Engineer: What surface does this binder cover?

Analyst: A patch of strands and adjoining loops, rich in aromatic residues, on a putative bacterial mannose-6-phosphate isomerase. All structures and outcomes here are computed, and no experiment supports them.

Engineer: The target sequence is: MKSRLIKPWGYEEILECNENYTLKRIFMKTDHCCSLQFHIEKHETIYVLGGELKIAFGVYHDQLDDIYLHENGYFVIWNKLIHRMYGITDCLYLEASTSQLDDVVRLEDNYGRV

The starting design, a 93-residue minibinder, is: DEARAAELLREARRELRKLRRLLERAGIPEEHYERFFAQVGEGSTAQDILNVHLNVLASKPIFEAMTKAQRDELRALIKEMKRLAKEYKAAKQ

Backbone model:
């Protein structure tokens, strides 16, 4: 049985979690988004499996850019890069990351989790 | 239309060469960016090429190694690529 963590914007499934890396499969609903955030040390790569995902990102909170990813598109998120995922359509993507715990800083959250 | 889209893609590929030249002038080790360029092939769209620029912009070791003038040049390339990608999408509709 595969565990699935339900979120207001969709769900996450942990495919691997060890001392070196974590791999998640994530579903994001159309017109939903996660918090605007950054990680202190965590390094991530986002790889889209299907649908269209928008990622807002930037070094500075007042200077964000948008990248649009479809199937097989990917984006690398270094530590301290501000980012927010947004579902342009229902979309499914992988997140490969280093294994830091409790290192997220949330800047904005549409669901009251700031 | 296909002829317009092909012209826009040629312009986008020129912008991609400008990006590589910028990274070379900035002294950025190839290992920090070549993987982004490697994703662009014969079937790539202008959006795919724009995404190379955005991955470069987001890359901490690249961004931190650039001067302000080089970062401004990168943003100018991205601005032009955003225009090309938008026009490319419109031409393909």
């Amino acid at each position: 049985m595969k565990s699935r963590l339900i979120k207001p914007w969709g769900y996450e499934e942990i495919l691997e979690c060890n001392e070196n890396y974590t791999l998640k499969r994530i579903f994001m609903k159309t017109d939903h988004c996660c918090s605007l955030q950054f990680h202190i040390e965590k390094h991530e790569t986002i790889y889209v499996l299907g649908g269209e995902l928008k990622i807002a990102f930037g070094v500075y909170h007042d200077q964000l850019d948008d990248i649009y990813l479809h199937e097989n598109g990917y984006f690398v998120i270094w530590n301290k890069l501000i980012h927010r995922m947004y579902g342009i359509t229902d979309c499914l993507y992988l997140e490969a990351s280093t294994s830091q715990l409790d290192d997220v800083v949330r800047l904005e959250d549409n669901y009251g989790r700031v | 239309d296909e002829a317009r889209a092909a012209e826009l893609l040629r312009e986008a590929r020129r912008e991609l060469r400008k990006l590589r030249r910028l990274l070379e002038r900035a002294g950025i080790p190839e290992e920090h960016y070549e993987r982004f360029f490697a994703q662009v092939g014969e079937g790539s769209t202008a959006q795919d090429i724009l995404n190379v620029h955005l991955n470069v912009l987001a890359s901490k070791p690249i961004f931190e190694a650039m001067t302000k003038a080089q970062r401004d040049e990168l943003r100018a390339l991205i601005k032009e690529m955003k225009r090309l990608a938008k026009e490319y999408k419109a031409a393909k509709q």

Where do they meet?

Analyst: Binder helix 3 lies across target F57, I67 and F75. Helix 2 meets target Y74 and V76, helix 4 reaches the target loop bearing W78, and helix 5 forms a salt bridge. Each round is compared with the parent, the best design so far.

Engineer: What happens with N to G at position 55?

Analyst: It is predicted to destabilize the complex. Binder N55, in helix 3, hydrogen-bonds to the backbone of target Y74 and V76 and rests against F75. Glycine has no side chain to make those bonds, and binder F36 also loses target Y74 and V76.

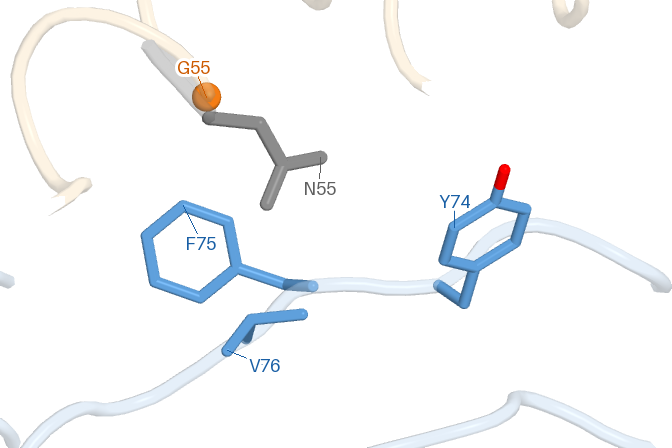
N to G at position 55, with the old side chain gray, the new residue orange and target Y74, F75 and V76 blue. Dashes in these pictures mark polar contacts in a single prediction; the text counts only contacts that most of the models share.

Engineer: And R to D at position 35 with R to S at position 75?

Analyst: Predicted stability is about unchanged, so the parent stays. Position 35, in helix 2, bonds to target Y74 through its backbone, which aspartate also supplies. Binder position 75, in helix 5, makes no lasting contact either way.

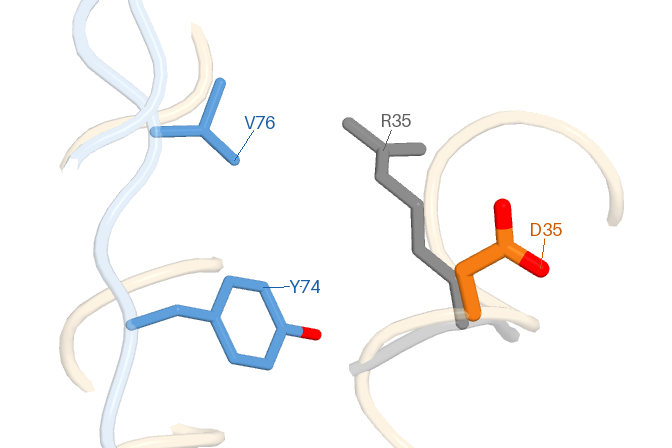
R to D at position 35, near target Y74 and V76.

Engineer: What about S to W at position 59?

Analyst: The prediction is a less stable complex. This binder loop residue goes from grazing target W78 to lying against V76 and W78, but binder F36 loses target V76 and binder K60 loses its bond to target N79. The bulky ring may displace existing contacts.

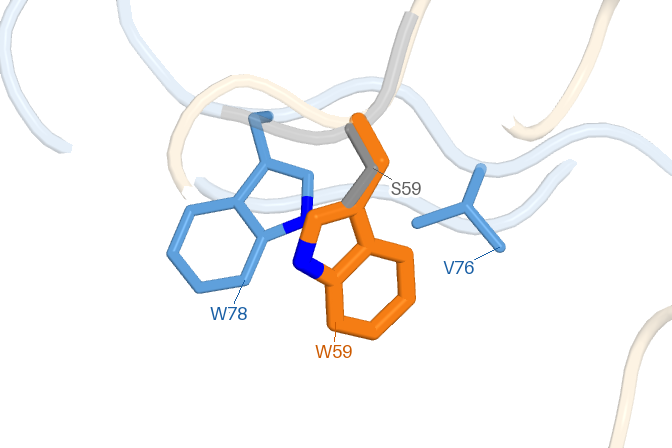
S to W at position 59, beside target V76 and W78.

Engineer: How does L to F at position 54 fare with N to G at position 55?

Analyst: The pair is predicted to destabilize the complex. In helix 3, phenylalanine keeps leucine's contacts with target F57 and I67 and adds D65. The losses seen with glycine alone recur, so phenylalanine's own effect is unclear.

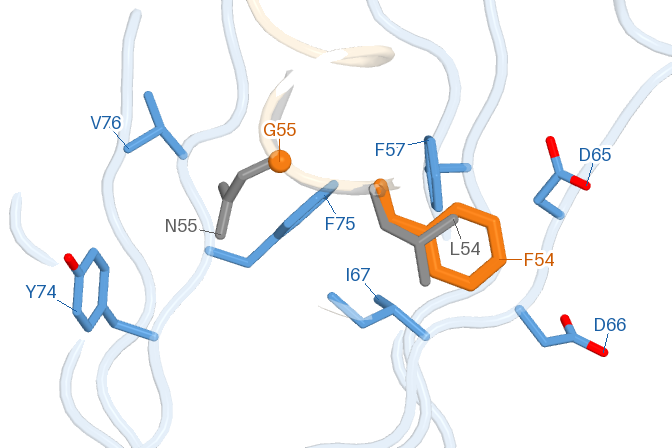
L to F at position 54 and N to G at position 55, with target F57, I67, Y74 and F75.

Engineer: What of K to R at position 60 with K to F at position 82?

Analyst: Strong destabilization is predicted. Arginine, in helix 4, keeps target W78 and bonds to the backbone of N79 and K80. Phenylalanine gives up binder K82's salt bridge to target D65 and only brushes D66. That loss may matter, but the changes are not separated.

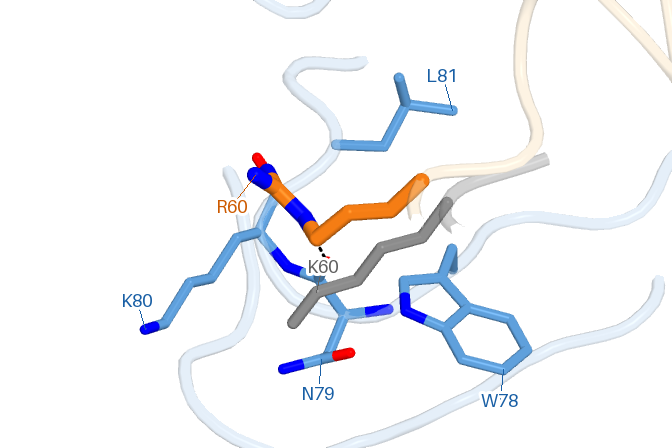
K to R at position 60, near target W78, N79 and K80.

Engineer: And K to Y at position 60 with P to W at position 61?

Analyst: These are predicted to destabilize the complex greatly. Both positions still touch target W78, and tyrosine gains target V59 while losing the bond to N79. The contacts hardly explain so large a drop; perhaps proline helps shape the start of helix 4.

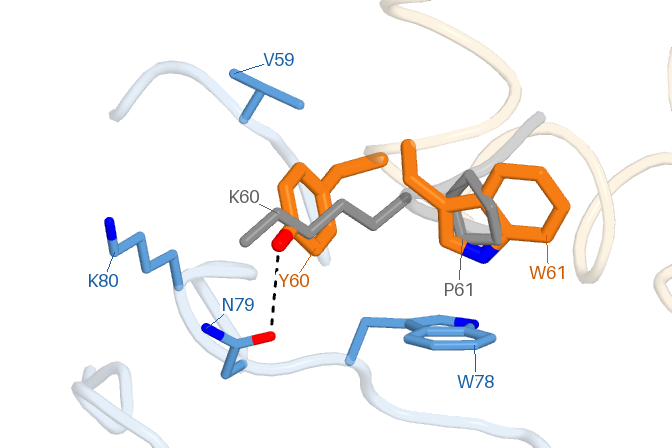
K to Y at position 60 and P to W at position 61, with target V59 and W78.

Engineer: What does N to V at position 55 do?

Analyst: It destabilizes the modelled complex. Valine still touches target F75, but its side chain cannot hydrogen-bond to the strand. Binder R35 and F36 lose their hold too, suggesting that asparagine helps seat helix 2.

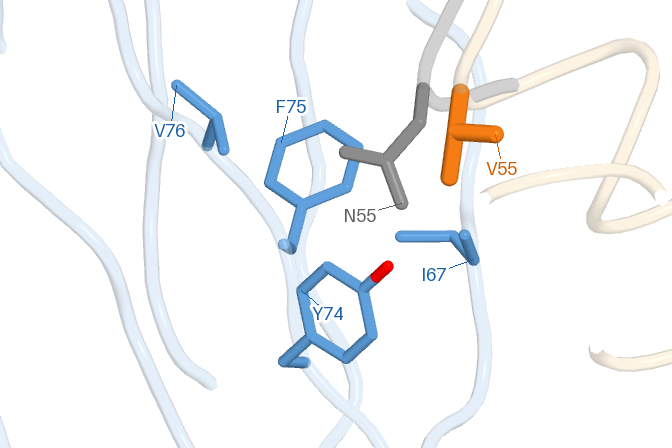
N to V at position 55, beside target Y74, F75 and V76.

Engineer: How about K to I at position 60?

Analyst: This is predicted to stabilize the complex, and it becomes the parent. Isoleucine keeps target W78 and trades the bond to N79 for contact with L81. Binder F63 gains target Y60, while binder R35 loses its backbone bond. A compact hydrophobic side chain seems to suit these nonpolar loop residues.

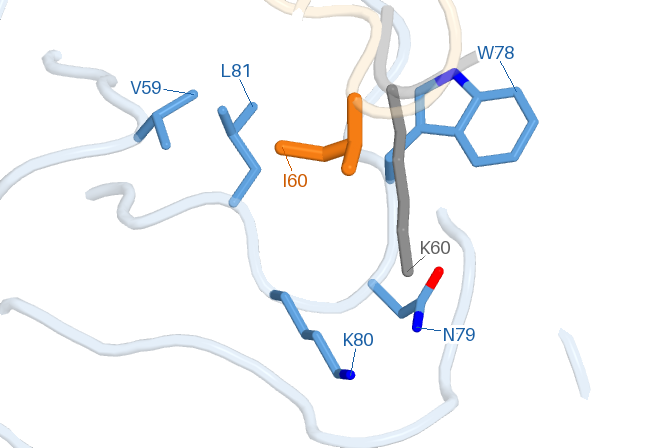
K to I at position 60, among target V59, W78, N79 and L81.

Engineer: What follows from L to I at position 54?

Analyst: The complex is predicted to lose stability. Contacts with target F57 and I67 persist, but binder N51 loses its bond to target Y68, binder A58 loses target L81, and the salt bridge disappears. Branching nearer the backbone may shift helix 3.

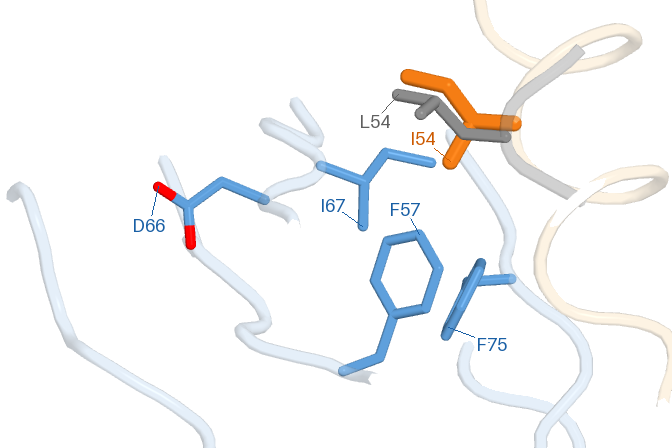
L to I at position 54, with target F57 and I67.

Engineer: And N to H at position 55?

Analyst: Destabilization is predicted. Histidine lies against target Y74 and F75 but makes neither backbone bond. Binder F36 loses its contacts and binder N51 its hydrogen bond, so polarity alone appears insufficient.

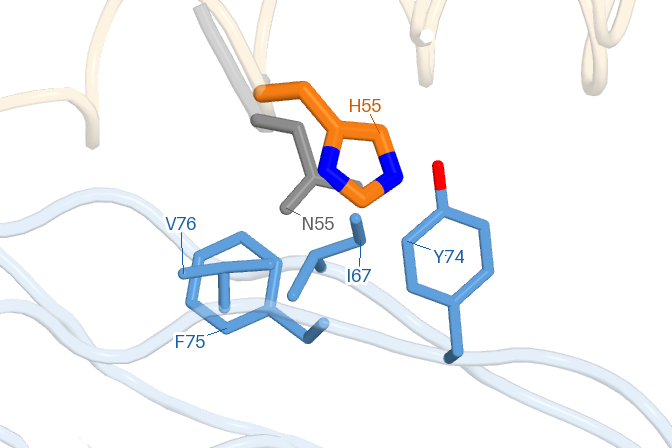
N to H at position 55, near target Y74, F75 and V76.

Engineer: What about N to K at position 55 with I to V at position 60?

Analyst: Together they are predicted to destabilize the complex. Lysine bonds to the backbone of target Y74 but not V76, and binder F36 again disengages. Valine retains target W78 and L81, which points toward lysine as the cause without proving it.

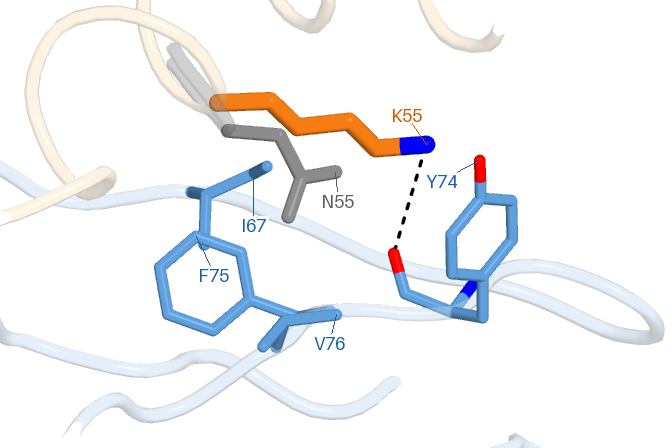
N to K at position 55, with target Y74, F75 and V76.

Engineer: How does the round with R to W at position 35 and N to I at position 51 go?

Analyst: It is predicted to stabilize the complex, and both changes join I60 in the parent. In helix 3, asparagine touches target I67 and bonds to the Y68 backbone. Isoleucine instead spans target I67, L69 and Y74, while binder Q47 takes over that bond. Tryptophan makes no steady contact, so hydrophobic burial at position 51 is the likelier, though unproven, cause.

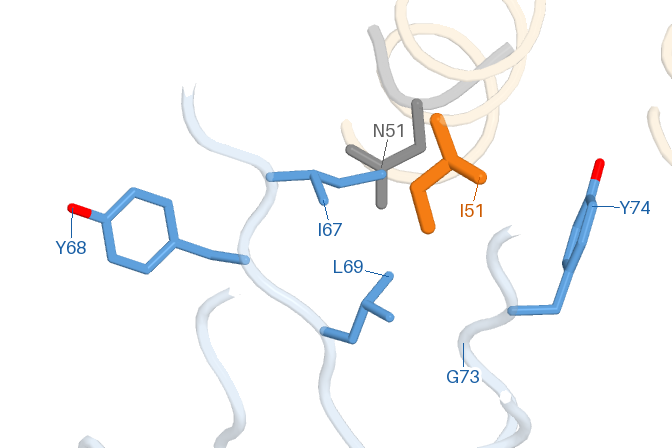
N to I at position 51, among target I67, Y68, L69 and Y74.

Engineer: And F to K at position 36 with F to I at position 63?

Analyst: The predicted complex is sharply destabilized. In helix 2, lysine abandons target Y74 and V76. In helix 4, isoleucine loses target Y60 and scarcely reaches V59. Binder N55 also drops its bond to target Y74. Either lost ring could be responsible, or both.

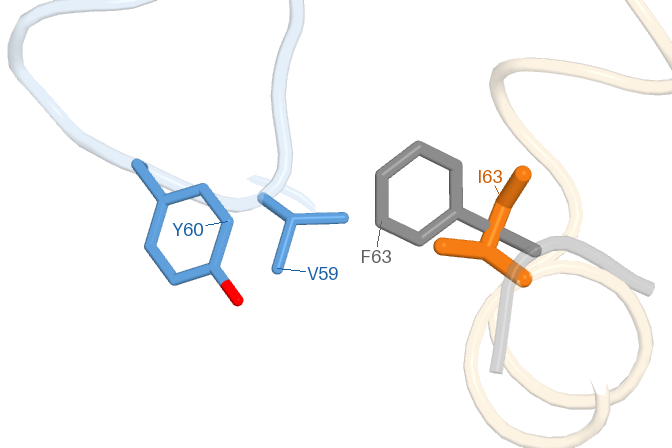
F to I at position 63, beside target V59 and Y60.

Engineer: What of I to N at position 51 with I to K at position 60?

Analyst: That is predicted to destabilize the complex. Asparagine reclaims the target Y68 bond from binder Q47 but loses target L69 and Y74, while lysine loses target V59 and L81. Both sites apparently cover less nonpolar surface.

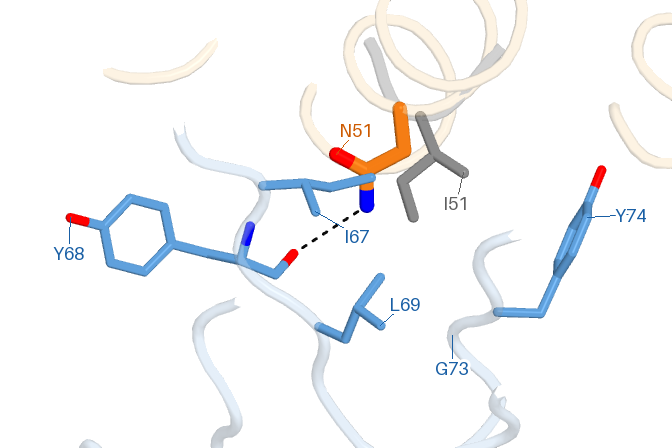
I to N at position 51, with target I67, Y68, L69 and Y74.

Engineer: How about A to L at position 58 with R to Y at position 75?

Analyst: A large destabilization is predicted, with no reliable bound arrangement. In the parent, binder A58 in helix 3 sits against target F57 and F75, whereas binder R75 only skims target Q63 and D65. Leucine may not fit, but there are no new contacts to confirm that.

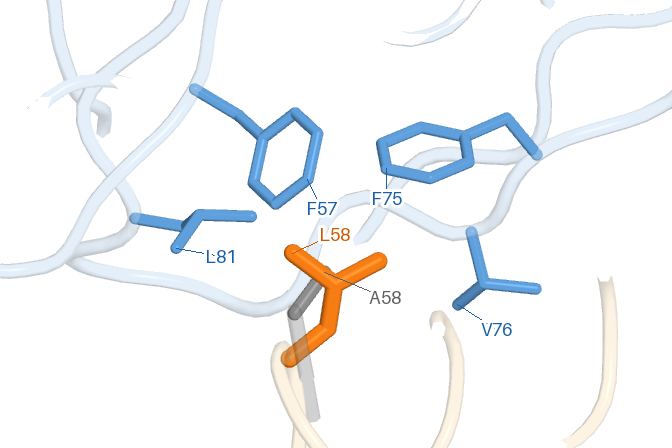
A to L at position 58, near target F57 and F75.

Engineer: And I to K at position 60 alone?

Analyst: It is predicted to destabilize the complex, so the parent stays. Lysine keeps target W78, loses V59 and L81, and brings its positive charge near target K80. Lost packing and repulsion plausibly both contribute.

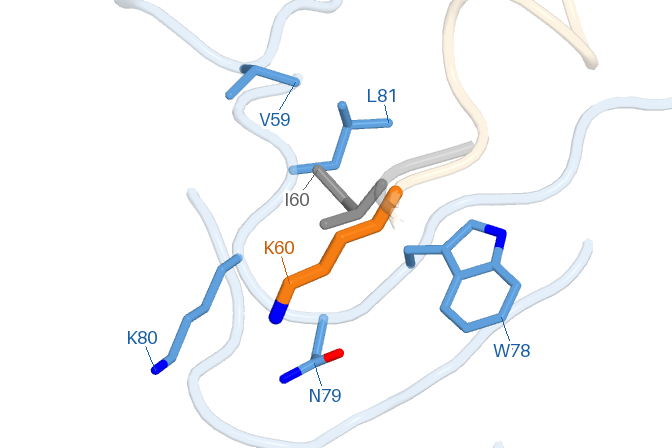
I to K at position 60, among target V59, W78, K80 and L81.

Engineer: Which design is best overall?

Analyst: The one carrying R to W at position 35, N to I at position 51 and K to I at position 60. Its interface is confidently modelled, and its complex is predicted to be more stable than the starting one.

Its sequence is: DEARAAELLREARRELRKLRRLLERAGIPEEHYEWFFAQVGEGSTAQDILIVHLNVLASIPIFEAMTKAQRDELRALIKEMKRLAKEYKAAKQ

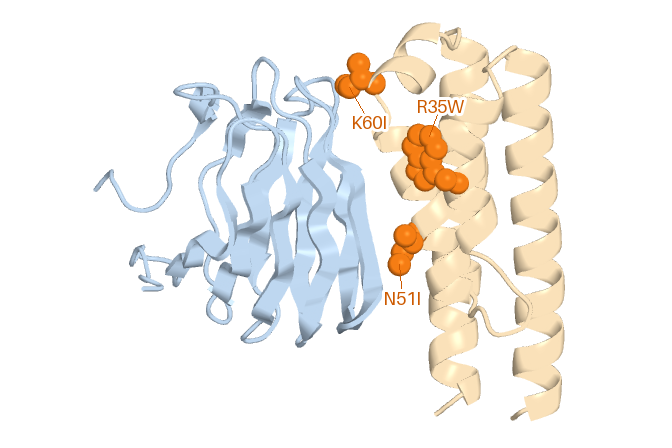
The final complex, with the target pale blue, the binder pale orange and the changed side chains as orange spheres.

Engineer: What does this target want from a binder?

Analyst: The predictions favor a precise polar anchor surrounded by hydrophobic packing. The anchor is binder N55, bonded to the backbone of target Y74 and V76; no replacement tried keeps both bonds. They favor isoleucine at binder position 60, against target V59, W78 and L81, and probably at position 51, against target I67, L69 and Y74. Leucine is preferred to isoleucine at position 54.

Paired changes suggest, less firmly, keeping the binder's aromatic F36 and F63, small A58, rigid P61, and K82 opposite target D65. Binder position 35 appears tolerant. The predictions disfavor lysine at position 60 and added bulk, such as tryptophan at position 59, that gains contacts at the expense of existing ones.